The target is an HTH hxlR-type domain-containing protein from Chloroflexota.

Target sequence: MANREEFCPIVAATDLLGQKWTLLIVHFLHTAHPQRLRFCELQAQLGGLNPATLTQRLKLLESEGLVERLEVNSLPLHVEYGLTRKGSDLGPVVEGLNNWGNKWLSSAKSRGKR

Starting binder sequence: SDEEVYLEVIRLAEEMPEEEFNEIYDEAQEIAKERLGDKFKPEDVLPTQKAFLKLYRKRRGEEGEGQ

Predicted structure:
């Protein structure tokens, strides 16, 4: 039997989304939508993540078509990030993760009202 | 401006070898921690990034002293 190529959507999705910071970046961009976030705002949301690490993750997400980078050519010049349409389709996924985490992982700190 | 600091750090993060960037950035964060003490917050990145640019310029000046 020769080598076979089989596409497995869940494997492809987890290979992309399981990389560190990816789901958090998508989450924060999702919650800001329709507003975009500046690099420093996203960095702050990530607890002051090292800029080299954040840059690498944002470049990966851009190359995968999930995030778009906008250079706002005004004074002062700045850079903003937002979700593409492909990235926005991850909204329900990150919402599900957030809901699951609230339900199962928050018992040691606080609970939402019933 | 603060945005010019952020843009320069982003540019250097893209251009420098990651190991070299991280060495300087870790030192910059320690400087910011020492200066700010209890006021230091990792999510308030501007003090660290300003310290990073100072250290980067110092290293580049020392290393680029040749022709």
């Amino acid at each position: 039997m020769a080598n076979r190529e089989e596409f497995c959507p869940i494997v492809a999705a987890t290979d992309l989304l399981g990389q560190k910071w990816t789901l958090l970046i998508v989450h924060f961009l999702h919650t800001a939508h329709p507003q975009r976030l500046r690099f420093c705002e996203l960095q702050a949301q990530l607890g002051g993540l090292n800029p080299a690490t954040l840059t690498q993750r944002l470049k990966l997400l851009e190359s995968e078509g999930l995030v778009e980078r906008l250079e706002v050519n005004s004074l002062p010049l700045h850079v903003e990030y937002g979700l593409t349409r492909k990235g926005s389709d991850l909204g329900p996924v990150v919402e599900g993760l957030n809901n699951w985490g609230n339900k199962w992982l928050s018992s040691a700190k606080s609970r939402g009202k019933r | 401006s603060d945005e010019e600091v952020y843009l320069e750090v982003i540019r250097l993060a893209e251009e420098m070898p990651e190991e070299e960037f991280n060495e300087i950035y870790d030192e910059a964060q320690e400087i910011a921690k020492e200066r700010l003490g209890d006021k230091f917050k990792p999510e308030d990145v501007l003090p660290t990034q300003k310290a990073f640019l100072k250290l980067y310029r110092k290293r580049r000046g020392e290393e680029g002293e040749g022709q």

The structures and binding changes described here all come from computation, and none has been measured.

The first step makes two changes in the binder's first helix, Glu3 to Lys and Ala13 to Ile. Glu3 forms a salt bridge with target Arg38 and touches target Pro76, while Ala13 sits against target Pro51 and Ala52. Predicted binding is reduced, and the parent sequence is kept. The variant has no reliable placement on the target, so its contacts cannot be read. Lysine would put a positive charge beside an arginine, and isoleucine may be too bulky for the space alanine fills. Either could be responsible.

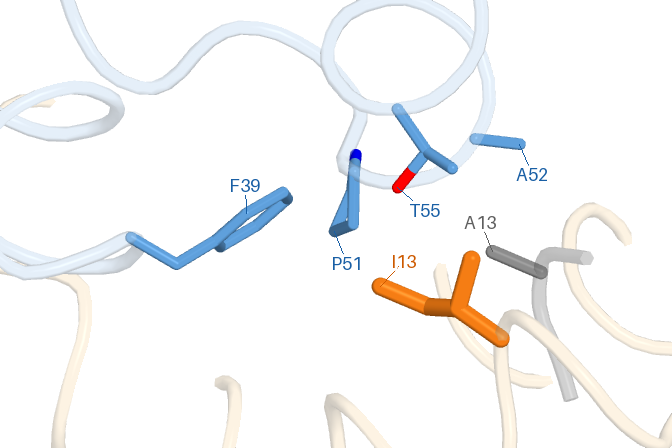
Ala13 to Ile near target Phe39, Pro51, Ala52 and Thr55, with the old side chain in gray, the new one in orange and target residues in blue. Only one of the repeated predictions is pictured each time, with dashes for its possible hydrogen bonds; the text counts only contacts that most of the models share.

Step 2 changes Tyr25 to Lys and Glu43 to Ser. Tyr25, in the binder's second helix, lies against target Asn50 and Pro51, and Glu43, in a binder loop, touches target Ala44 and Gly47. Predicted affinity decreases, and the model cannot settle on a bound arrangement. Aromatic rings often stack well on proline, so losing the tyrosine is a plausible cause, though the shorter serine may also give up contact.

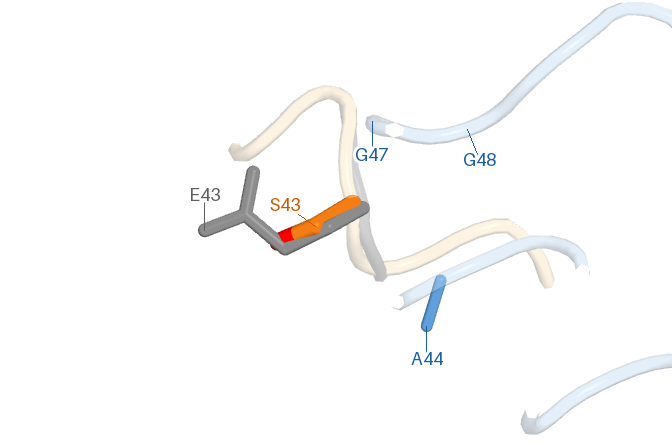
Glu43 to Ser, with the variant overlaid on the parent's pose, beside target Ala44, Gly47 and Gly48.

In step 3 the only change is Val45 to Ile, in the binder's third helix, where the valine touches target Gln43 and Gly48. Predicted binding is essentially unchanged, so the parent sequence stays. Isoleucine keeps Gln43 and reaches target Cys40 in place of Gly48. Elsewhere, binder Tyr25 gains a hydrogen bond to target Gln43, and binder Glu14 loses touch with target Lys59. The extra carbon seems to fit, with gains and losses roughly cancelling.

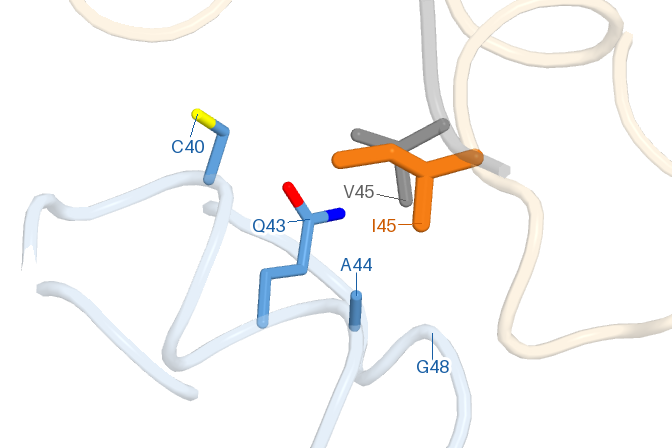
Val45 to Ile among target Cys40, Gln43, Ala44 and Gly48.

Step 4 pairs Glu14 to His with Pro42 to Lys. Glu14, in the first helix, rests against target Thr55 and Lys59, while the loop residue Pro42 only grazes target Gly47 and Gly48. The pair reduces predicted binding and leaves the complex poorly defined. Histidine removes a negative charge near a target lysine, and replacing proline may loosen the loop. The two effects cannot be separated here.

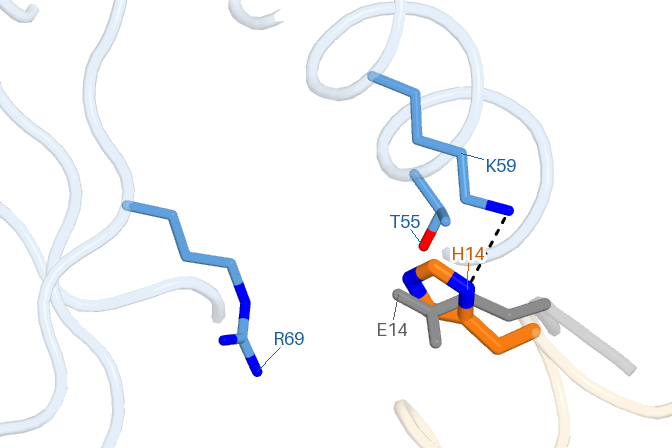
Glu14 to His near target Thr55, Lys59 and Arg69.

Step 5 changes Glu3 to Asp, shortening the side chain that pairs with target Arg38 and touches target Pro76. Predicted affinity stays about level, and the change is not adopted. Aspartate keeps both interactions and also touches target His78, and the hydrogen bond from binder Tyr25 to target Gln43 appears again. Since either acid reaches the arginine, charge probably matters more here than length.

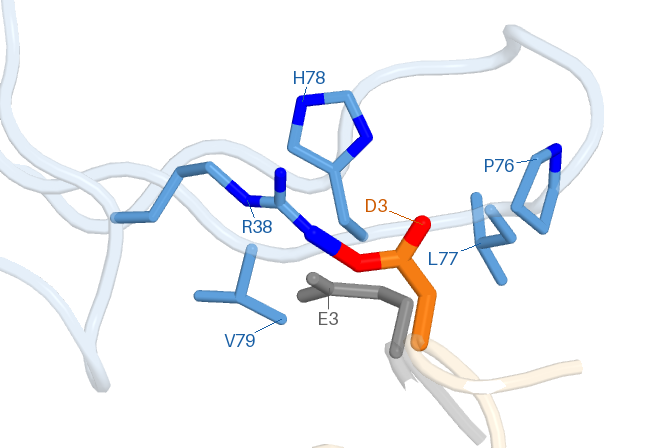
Glu3 to Asp beside target Arg38, Pro76, Leu77, His78 and Val79.

Next, step 6 combines Glu14 to Lys with Phe21 to Tyr. Glu14 contacts target Thr55 and Lys59, and Phe21, in the second helix, covers target Pro51 and Ala52. Predicted binding is reduced, with no dependable docking to inspect. Lysine at position 14 may be repelled by target Lys59 and nearby Arg69. The tyrosine hydroxyl could also be costly if it is buried against a nonpolar patch without a partner.

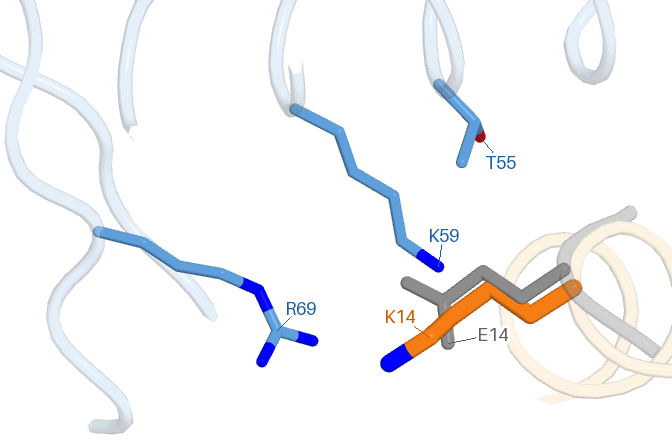
Glu14 to Lys, with the variant overlaid on the parent's pose, near target Thr55, Lys59 and Arg69.

The changes in step 7 are Asn22 to Leu and Glu43 to Pro. Asn22, in the second helix, hydrogen-bonds to target Asn50, and Glu43 lies along target Ala44 and Gly47. Together they decrease predicted affinity, and the binder's position becomes uncertain. A leucine side chain cannot make that hydrogen bond, and proline restricts the shapes a loop can take, so both are reasonable suspects.

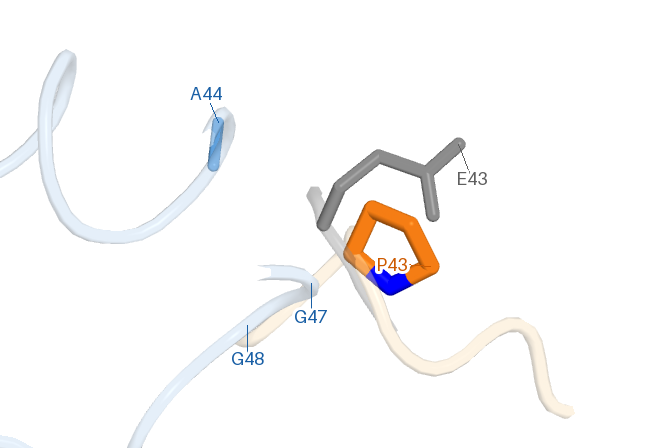
Glu43 to Pro beside target Ala44, Gly47 and Gly48.

Step 8 brings Glu14 to Trp and Gln49 to Leu. Glu14 sits by target Thr55 and Lys59, and Gln49, in the third helix, hydrogen-bonds to target Gln43. Predicted binding is reduced, and no trustworthy complex emerges. Both changes put hydrophobic groups against polar target residues. Histidine, lysine and tryptophan at position 14 all remove the negative charge, which may explain their shared outcome, but each comes with a second change.

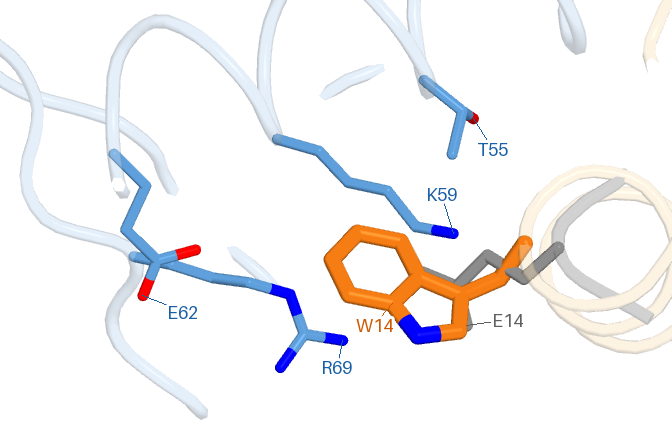
Glu14 to Trp near target Thr55, Lys59, Glu62 and Arg69.

In step 9 the second helix receives Glu18 to Ala and Tyr25 to Leu. Glu18 hydrogen-bonds to target Gln56, and Tyr25 leans on target Asn50 and Pro51. Predicted affinity decreases, and the binding geometry is unresolved. Alanine gives up the hydrogen bond, while leucine stays hydrophobic but lacks tyrosine's flat ring and hydroxyl. Either loss might account for the result.

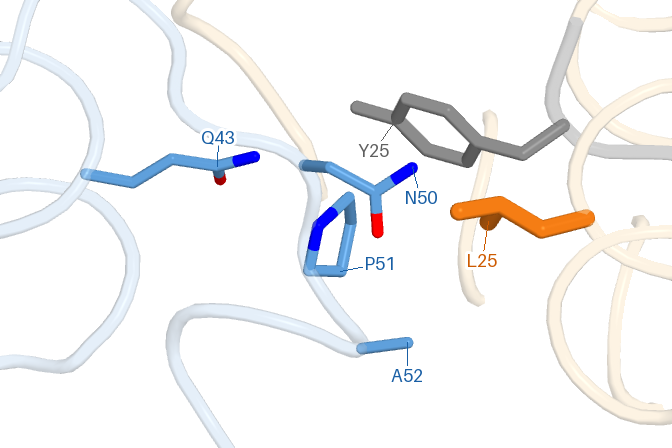
Tyr25 to Leu among target Gln43, Asn50, Pro51 and Ala52.

Step 10 changes Tyr6 to Phe, removing the hydroxyl from a first-helix ring that rests on target Cys40. Predicted binding is about the same, and the parent sequence still holds all its starting residues. Phenylalanine keeps the Cys40 contact, and binder Tyr25 again hydrogen-bonds to target Gln43. The hydroxyl at position 6 appears dispensable, with the ring probably supplying the contact.

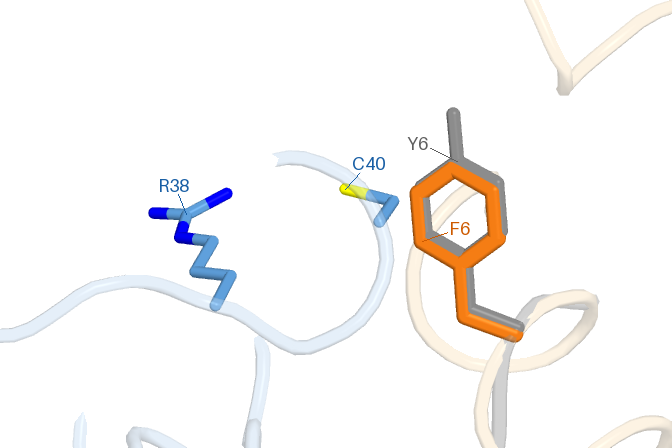
Tyr6 to Phe beside target Arg38 and Cys40.

Step 11 makes the changes Ile10 to Glu and Asp44 to Asn. Ile10, in the first helix, touches target Phe39, while the loop residue Asp44 has no persistent contact with the target. Predicted binding is greatly improved, and this variant becomes the parent sequence. Glu10 still touches Phe39, and Asn44 makes no lasting contact either. Binder Leu7 shifts from target Leu77 to His78, and binder Tyr25 gains its hydrogen bond to target Gln43. Binder Ala13 and Glu14 lose contact with target Ala52 and Lys59, respectively.

These contacts do not explain so large a gain, especially as the Tyr25 bond also appears in steps with no benefit. One inference is that glutamate lays its carbon chain against Phe39 while bringing a negative charge toward nearby target Arg69. Asn44 might instead help by altering the loop, and neither change is tested alone.

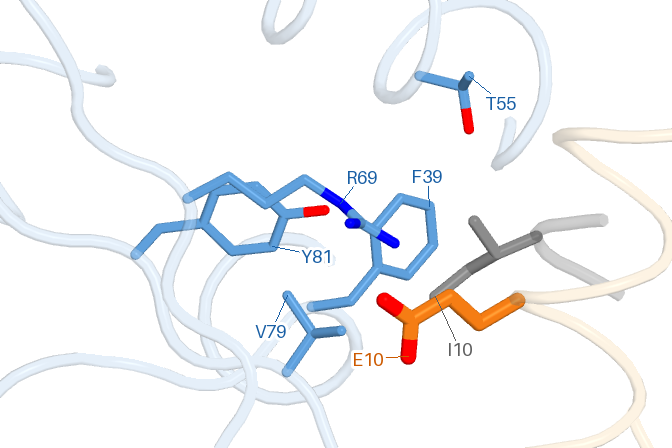
Ile10 to Glu among target Phe39, Thr55, Arg69, Val79 and Tyr81.

Step 12 changes Glu10 to Lys, at the position that touches target Phe39. Predicted affinity decreases sharply, so Glu10 stays. The model no longer places the binder reliably. Lysine also has a carbon chain to offer Phe39, which points to its charge, perhaps repelled by target Arg69, as the problem. This single change shows that position 10 is sensitive, though it does not tell us how much of the previous gain belongs to glutamate.

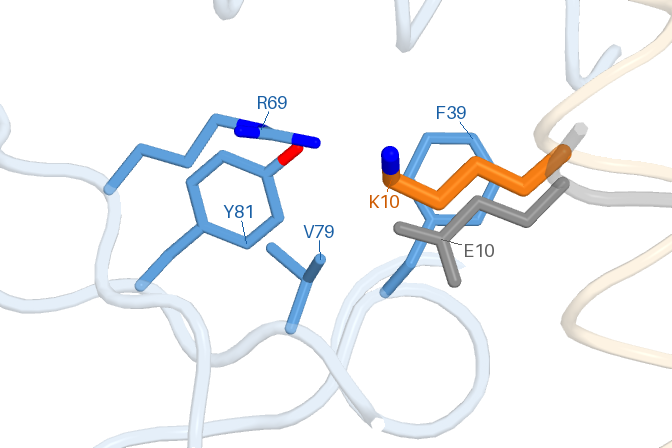
Glu10 to Lys near target Phe39, Arg69, Val79 and Tyr81.

In step 13 the changes are Tyr25 to Thr and Val45 to Leu. In the current parent sequence, Tyr25 hydrogen-bonds to target Gln43 and covers target Pro51, while Val45 touches Gln43. Predicted binding is greatly reduced, and the docking is uncertain. Threonine is probably too short to do both of tyrosine's jobs, which fits the losses seen with lysine and leucine at position 25. The different branching of Leu45 may contribute too.

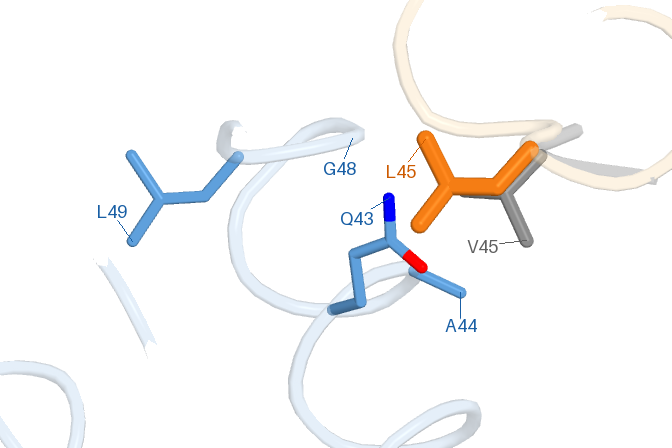
Val45 to Leu, with the variant overlaid on the parent's pose, near target Gln43, Ala44, Gly48 and Leu49.

Step 14 joins Glu10 to Arg with Val45 to Thr, replacing residues that touch target Phe39 and Gln43, respectively. There is a large decrease in predicted affinity, without a well-defined complex. Arginine repeats the charge reversal of step 12, which could be enough to explain it. The effect of threonine, close to valine in shape but more polar, remains unknown.

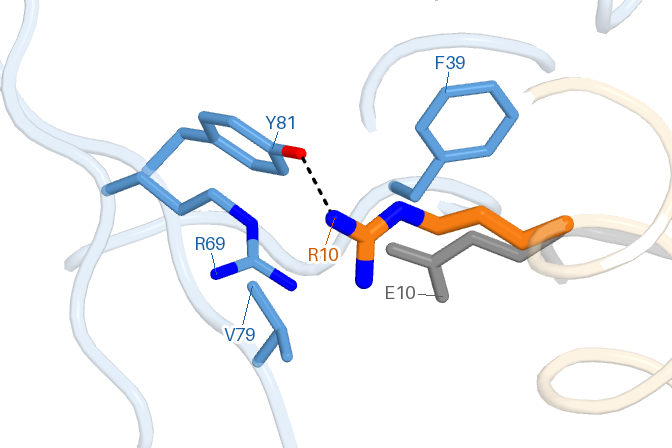
Glu10 to Arg near target Phe39, Arg69, Val79 and Tyr81.

Step 15 changes Val45 to Ile, now in the parent sequence carrying Glu10 and Asn44, where the valine touches target Gln43. Predicted binding is improved, and Ile45 is carried forward. Isoleucine keeps Gln43 and adds target Cys40 and Ala44, suggesting that it fills the space along this target helix more fully. The same change is neutral in step 3, where it does not reach Ala44. The intervening changes may have shifted the binder enough to make the extra carbon useful.

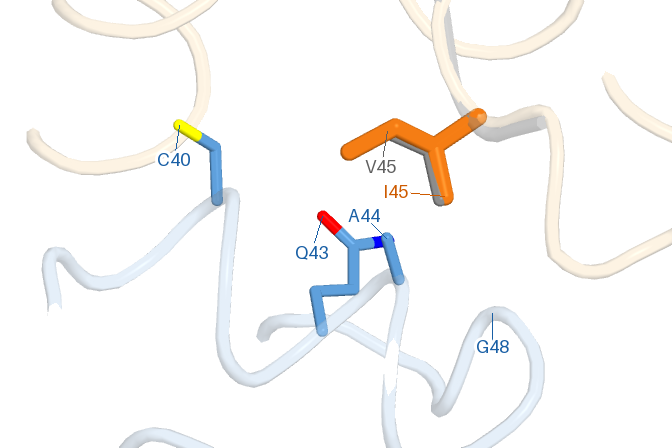
Val45 to Ile beside target Cys40, Gln43, Ala44 and Gly48.

Step 16 changes Leu7 to Phe and Glu18 to Asp. Leu7, in the first helix, touches target Pro76 and His78, and Glu18 hydrogen-bonds to target Gln56. Predicted affinity decreases, and neither change is kept. Phe7 retains His78 but trades Pro76 for target Leu77. Asp18 keeps the bond to Gln56, and binder Glu10 gains one to target Tyr81. The contacts offer no clear cause, although the larger ring or the shorter acid might strain the fit.

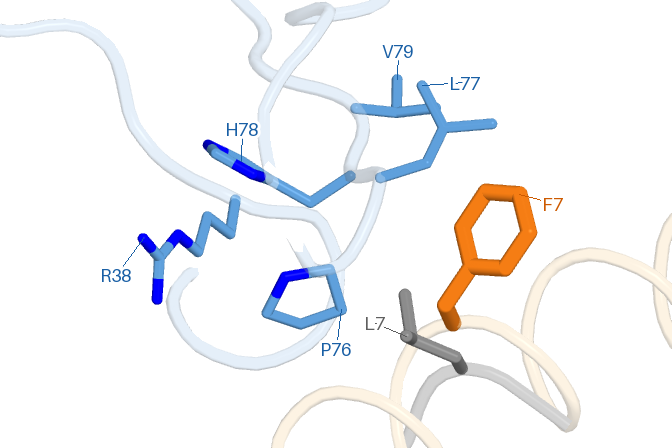
Leu7 to Phe beside target Arg38, Pro76, Leu77, His78 and Val79.

The best design overall is the parent sequence from step 15, carrying Ile10 to Glu, Asp44 to Asn and Val45 to Ile. Its predicted binding is greatly improved over the start, and its interface is modelled with confidence.

Final binder sequence: SDEEVYLEVERLAEEMPEEEFNEIYDEAQEIAKERLGDKFKPENILPTQKAFLKLYRKRRGEEGEGQ

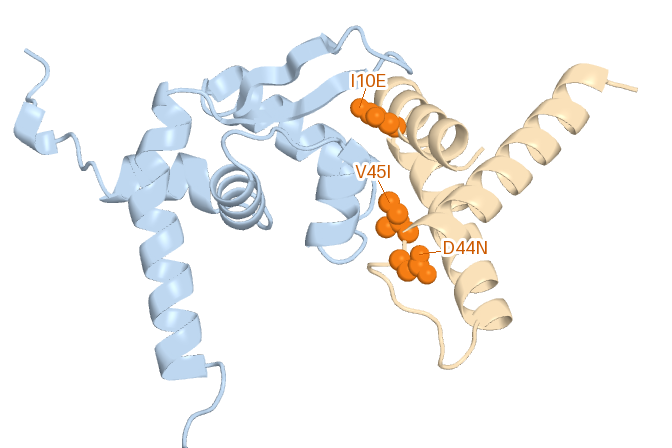
The whole final complex, with the target in pale blue, the binder in pale orange and the side chains that differ from the start as orange spheres.

Against this target, the predictions favor a first helix that combines acids with nonpolar contacts. Binder position 3 takes Glu or Asp opposite target Arg38. Glu10 lies against target Phe39, and Glu14 forms a salt bridge with target Arg69 in the final design. Between and around them, position 6 takes either Tyr or Phe against target Cys40, Leu7 meets target Pro76 and His78, and Val9 and the small Ala13 meet target Pro51.

In the binder's second helix, the favored design has the rings of Phe21 and Tyr25 over target Pro51. Its hydrogen bonds run from binder Glu18 to target Gln56, from binder Asn22 to target Asn50, and from binder Tyr25 and Gln49 to target Gln43. Binder Glu43 touches target Gly47, and with Glu10 and Asn44 in place, isoleucine is preferred at position 45, against target Cys40, Gln43 and Ala44.

The clearest thing to avoid is a positive charge at binder position 10. The predictions also argue against removing the acids at positions 3 and 14, replacing Tyr25, or making the hydrogen-bonding side chains nonpolar, though these cautions rest on paired changes and are less certain.